# Side-chain changes in a minibinder against a bacterial nucleotidyltransferase

The target was a bacterial nucleotidyltransferase, or possibly one domain of it: MRKQEALTLLANHQNTLKNFGVKSLMIFGSVARDEAHINSDVDLLVEFDRPVGLFTFVRLKRYLEEILERSVDLGTPDSLKLDLREPVFQEAIRAF

The starting design was a 65-residue minibinder: NEDEDAEITEEDLSLFRSASRLFADYEKAVKNPKDNSPVASMRRSLFKKYKDEFPYKRRRLAPYQ

The site combined a largely hydrophobic target helix (L54, F55, F57 and V58, bordered by K61 and R62) with a neighbouring surface that included target F28, D73 and S79 to K81. Binder helix 1 lay against the target helix, while helix 2 spanned both regions. All structures and binding effects were computed rather than measured. Each round changed the incumbent, the best binder so far, and residues belong to the binder unless assigned to the target.

## Round 1: F54Y, R58K, L61Y

With F54Y, R58K and L61Y, predicted affinity improved over the starting design, and all three were carried forward. Y54 rested against target L54 as the phenylalanine had, while positions 58 and 61, further along helix 2, made no lasting contact before or after. F16 newly met target F55, so the benefit may have been indirect.

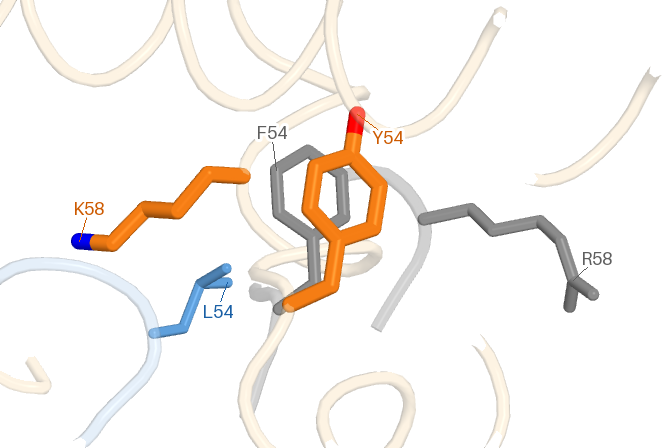
F54Y and R58K are shown with target L54, with old side chains in gray, new ones in orange and target residues in blue. These views use one predicted model apiece and draw its polar contacts as dashes; a bond that most other predictions lack is treated as absent in the text.

## Round 2: L15W, F16Y, K31A, A62G

Modelling indicated that L15W, F16Y, K31A and A62G strengthened the interface, and the set joined the incumbent. In helix 1, L15 had touched target F55, V58 and R59. The larger tryptophan exchanged target R59 for L54 and hydrogen-bonded to the target F55 backbone, which a leucine side chain cannot do. This plausibly outweighed losing the contact of position 16 with target F55 and the bond from S14 to target R62. Positions 31 and 62 stayed off the interface.

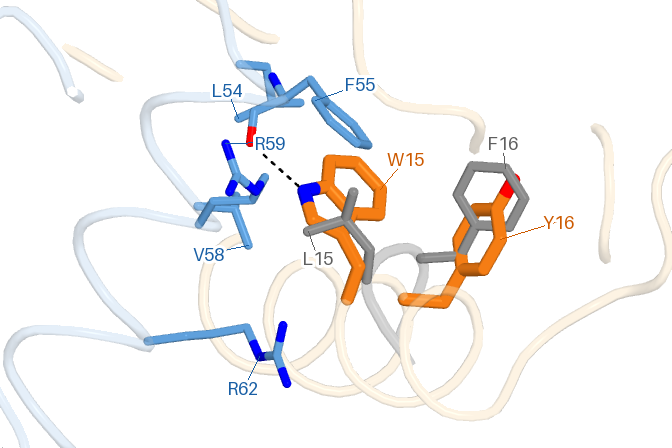
L15W and F16Y are shown with target L54, F55, V58, R59 and R62.

## Round 3: E11R, L22P, S37D, M42G

Relative to the incumbent, E11R, L22P, S37D and M42G made a far poorer predicted binder and were discarded. The variant could not be placed reliably on the target. E11 had formed a salt bridge with target R62, L22 had lain against target F57 and K61, and M42 had covered target F28, G75, S79 and L80. Charge reversal, a proline within helix 1 and removal of the methionine side chain could each have contributed.

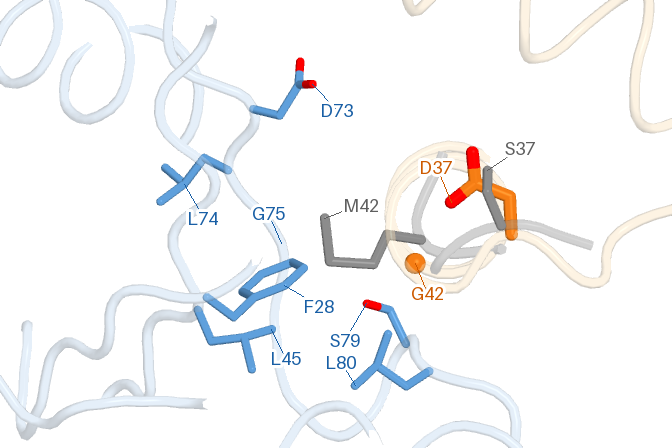
M42G and S37D are shown with target residues including F28, G75, S79 and L80.

## Round 4: E2D, E7P, P55A

Incorporating E2D, E7P and P55A was predicted to boost affinity greatly, and this variant became the incumbent. None of these positions held a target contact before or after, so direct interactions did not explain the gain. Replacing a proline may have regularised helix 2, and P7 may have stiffened the N-terminal loop. Elsewhere, S14 and S18 gained hydrogen bonds to target R62, and E53 regained contact with target G53.

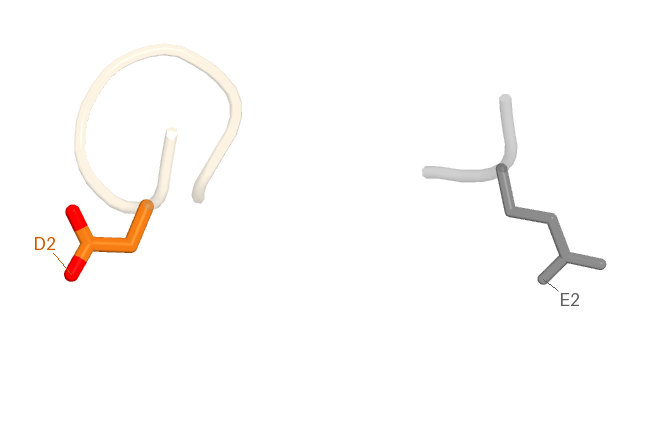
E2D is shown with the old binder laid onto the new pose and no target residue near enough to draw.

## Round 5: S14A, S37D, Y50F

The S14A, S37D and Y50F variant was indistinguishable from the incumbent in predicted binding and was not adopted. F50 lost the hydrogen bond to the target V52 backbone but kept its ring against target G53, L54 and F57. A14 gave up the bond to target R62, and loop position 37 still only grazed target L84. Both hydroxyls therefore appeared dispensable in this combination.

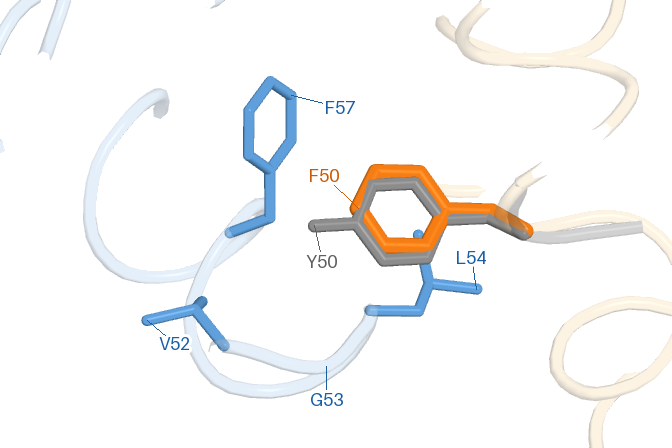
Y50F is shown with target V52, G53, L54 and F57.

## Round 6: A19G, F23Y, P38R

With A19G, F23Y and P38R, predicted affinity diminished sharply, and the incumbent stood. R38 kept the proline's contact with target V88 and added target L84 and a salt bridge to target E91, but approached the like charge of target R33. Y23 lost the phenylalanine's contact with target L54, and W15 lost its hydrogen bond. Glycine may also have loosened helix 1.

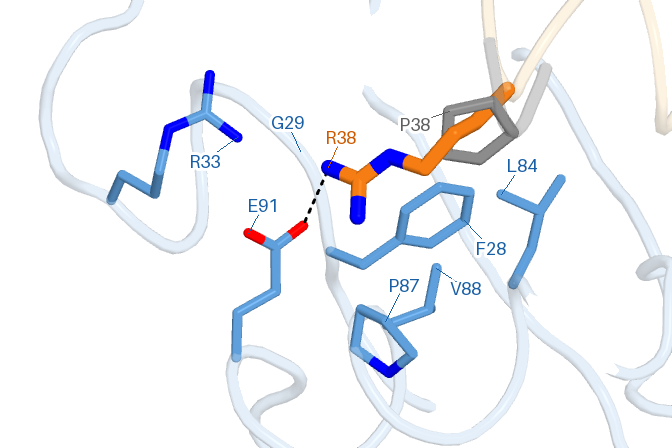
P38R is shown with target residues including R33, L84, V88 and E91.

## Round 7: S14F, N36F, V39H, S41W

S14F, N36F, V39H and S41W weakened the modelled interface and were dropped. H39 stayed against target D73 and added a hydrogen bond to target D43, while F36 remained marginal. F14 and W41, however, replaced serine hydrogen bonds to target R62 and the target K81 backbone with bulky packing. W15 and S18 also lost their hydrogen bonds, suggesting that the added volume disturbed the fit.

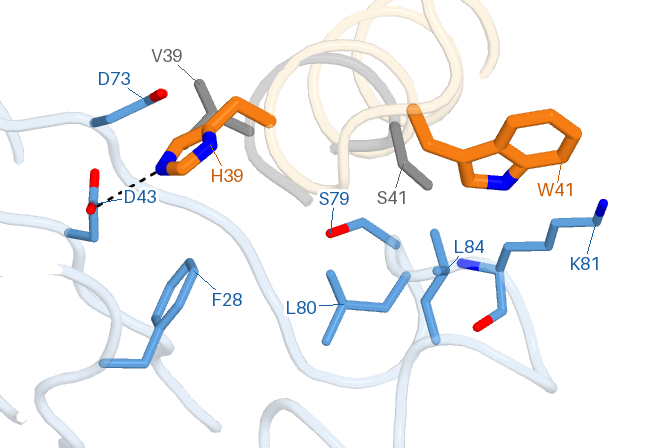
S41W and V39H are shown with target residues including D43, D73, L80, K81 and L84.

## Round 8: W15L, Y26F, N36D

Relative to the incumbent, W15L, Y26F and N36D gave an equivalent predicted binder and were not kept. L15 touched target F55 and R59, giving up the tryptophan's hydrogen bond and its contacts with target L54 and V58. Positions 26 and 36 were peripheral. New contacts from A19 to target L54, and from K57 and Y61 to target F55, may have compensated.

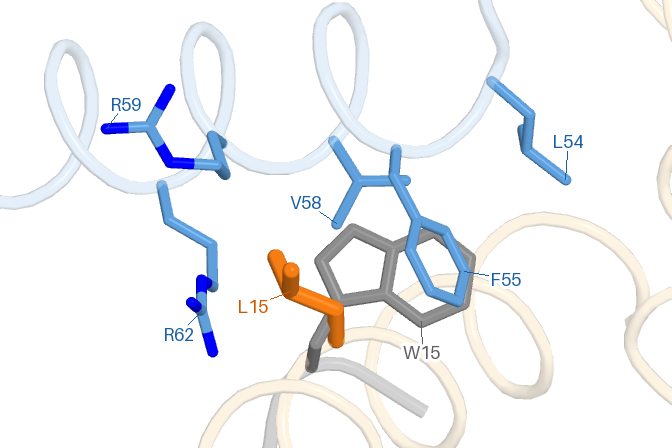
W15L is shown with target L54, F55, V58, R59 and R62.

## Round 9: E11R, Y26N, Y50I

Incorporating E11R, Y26N and Y50I was predicted to reduce affinity greatly, so the incumbent remained. Whereas Y50 had engaged target V52, G53, L54 and F57, the shorter, branched isoleucine reached only target L54. N26 lost a slight touch on target F57, and position 11 had no stable contact either way. Since phenylalanine had been tolerated at position 50, losing the ring was a likely cause.

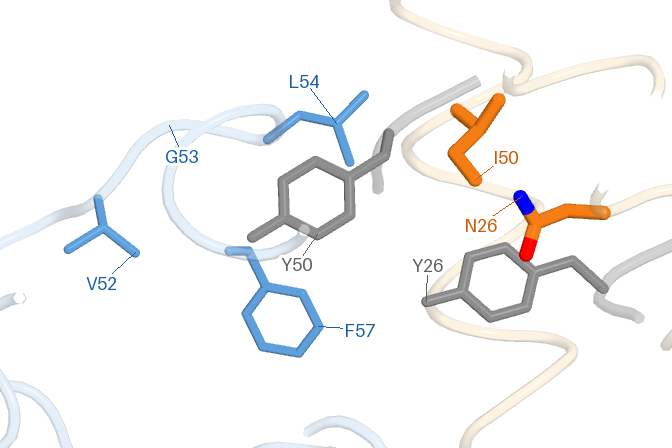
Y50I and Y26N are shown with target V52, G53, L54 and F57.

## Round 10: F23Y, N36I, R43S, Y54N

Set against the incumbent, the F23Y, N36I, R43S and Y54N variant was far inferior in predicted binding and was rejected. No dependable bound arrangement emerged. F23 and Y54 had both leaned on target L54, R43 had paired with target D73, and N36 had merely brushed target L84. Removing the salt bridge while adding polarity around target L54 may have undermined both regions of the site.

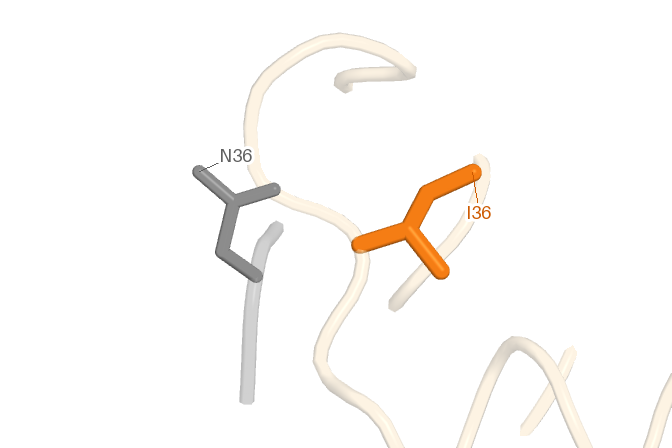
N36I is shown with the variant laid onto the earlier design's pose and no target residue near enough to draw.

## Round 11: E11L, L22M, R43A, L46S

With E11L, L22M, R43A and L46S, computed affinity fell far below the incumbent's, and the set was discarded. The binder shifted, and none of the new side chains held a contact. Position 22 lost target F57 and K61, position 46 lost target F57 and S79, and the salt bridge to target D73 disappeared. The two leucines and the arginine had probably helped to seat the helices.

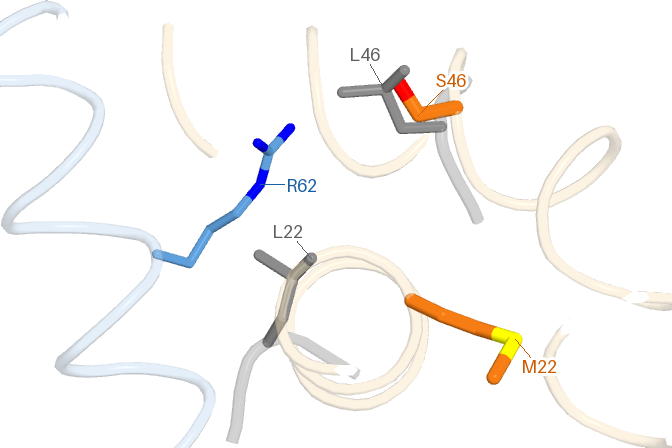
L22M and L46S are shown with target R62, with the old binder laid onto the new pose.

## Round 12: S14E, W15L, S41D, Y64A

Modelling indicated that S14E, W15L, S41D and Y64A weakened the interface, and they were not retained. E14 scarcely reached target R62 despite its complementary charge, and the hydrogen bonds from positions 14 and 18 were lost. D41 kept the bond to the target K81 backbone, but neighbouring M42 lost target S79 and L80. Because L15 made the contacts tolerated in round 8 and A64 lay off the interface, the new acids were the likelier causes.

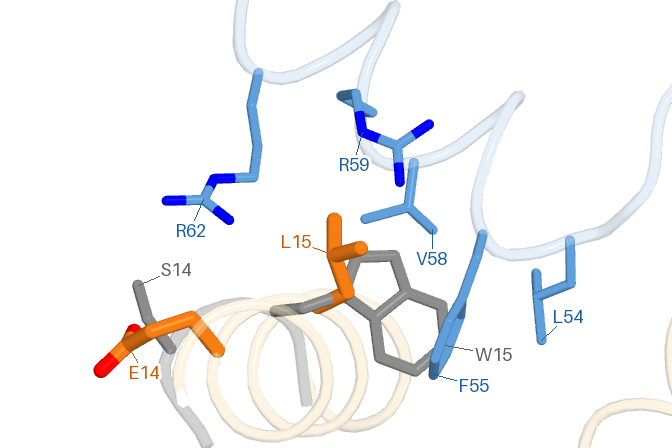
W15L and S14E are shown with target L54, F55, V58, R59 and R62.

## Round 13: S37W, P38L, M42F, Y50W

S37W, P38L, M42F and Y50W made a far poorer predicted binder than the incumbent and were set aside. W37 settled on target L84, L38 added target F28 and L84, F42 traded target S79 for L74, and W50 kept the tyrosine's packing without its hydrogen bond. Meanwhile, W15 moved from target L54 towards R59 and R62, hinting that the extra bulk altered how helix 1 sat.

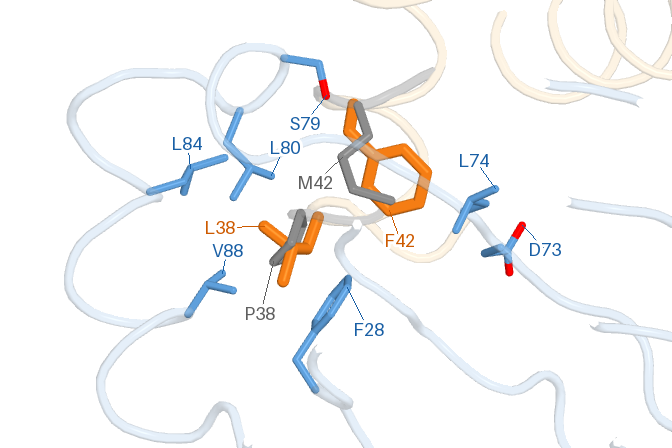
M42F and P38L are shown with target residues including F28, L74, S79, L84 and V88.

## Round 14: L22F, Y26T, M42I

Incorporating L22F, Y26T and M42I greatly reduced expected affinity, leaving the incumbent in place. F22 kept target F57 but exchanged target K61 for V58, T26 no longer grazed target F57, and I42 lost target D73. W15 lost target L54 and V58 along with its hydrogen bond. The shapes of leucine and flexible methionine may thus have mattered beyond their hydrophobicity.

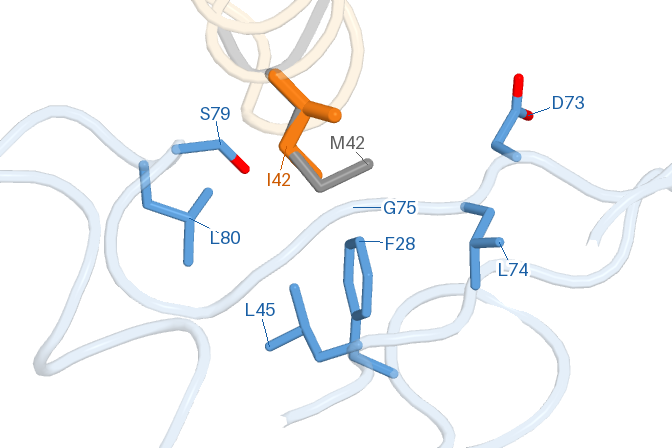
M42I is shown with target residues including F28, D73, G75, S79 and L80.

## Round 15: E11Y, A19I, P38L

The E11Y, A19I and P38L variant was inferior to the incumbent in predicted binding and was rejected. I19 reached target L54 and V58, where alanine had only skimmed the latter, and L38 added target F28, L80 and L84. Y11 stayed clear of the target. W15 again lost target L54 and its hydrogen bond, so the added packing may have come at the expense of the existing fit.

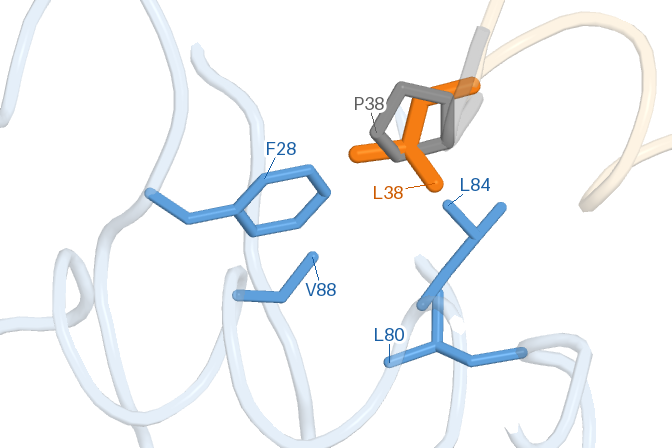
P38L is shown with target F28, L80, L84 and V88.

## Round 16: W15Q, S18Y, S41Q, M42Y

With W15Q, S18Y, S41Q and M42Y, predicted affinity diminished, and the incumbent was kept. New hydrogen bonds joined Q15 to target R62, Y18 to target K61 and E65, and Y42 to the target D73 backbone, while Q41 preserved the serine's bond. These apparently did not repay the packing lost between position 15 and target L54 and V58, L22 and target F57, and positions 42 and 46 and target S79.

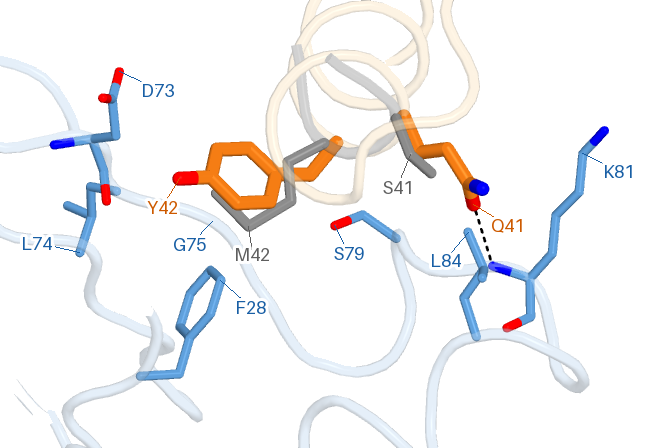
M42Y and S41Q are shown with target residues including F28, D73, S79 and K81.

## The best design and what the predictions favour

The best design arose in round 4 and was predicted to bind far better than the start. It carried E2D, E7P, L15W, F16Y, K31A, F54Y, P55A, R58K, L61Y and A62G.

Its sequence was: NDDEDAPITEEDLSWYRSASRLFADYEKAVANPKDNSPVASMRRSLFKKYKDEYAYKKRRYGPYQ

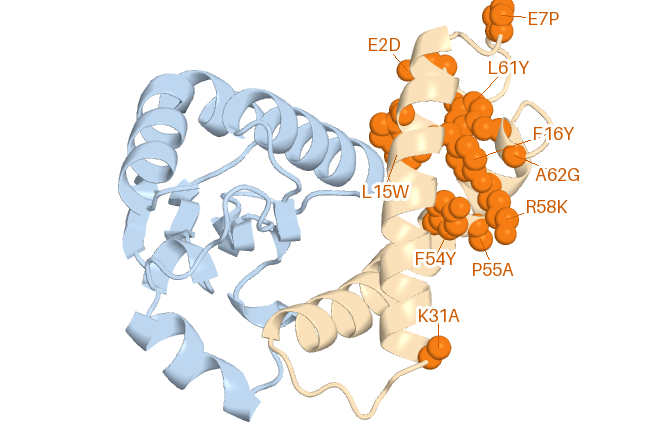
The whole final complex is shown with the target in pale blue, the binder in pale orange and side chains that differ from the start as orange spheres.

Because changes always came in groups, preferences at single positions remain inferences. Against the target helix, the predictions favoured hydrophobic cover: F23 and an aromatic residue at 54 on target L54, and leucines at 22 and 46 on target F57. Position 50 accepted tyrosine or phenylalanine, whereas isoleucine and tryptophan accompanied large losses. Tryptophan suited position 15, although one leucine variant matched it.

On the neighbouring surface, the predictions favoured flexible M42 between target F28 and L80, positively charged R43 opposite target D73, compact P38 on target V88, and small, polar S41 at the target K81 backbone. Small residues were also preferred at 14, 18 and 19. The largest gain came from changes outside the interface, which included removing a helical proline. The predictions argued against placing proline or glycine in the contacting stretches of the helices, adding polarity around target L54 and F57, and enlarging small interface residues merely to add contacts.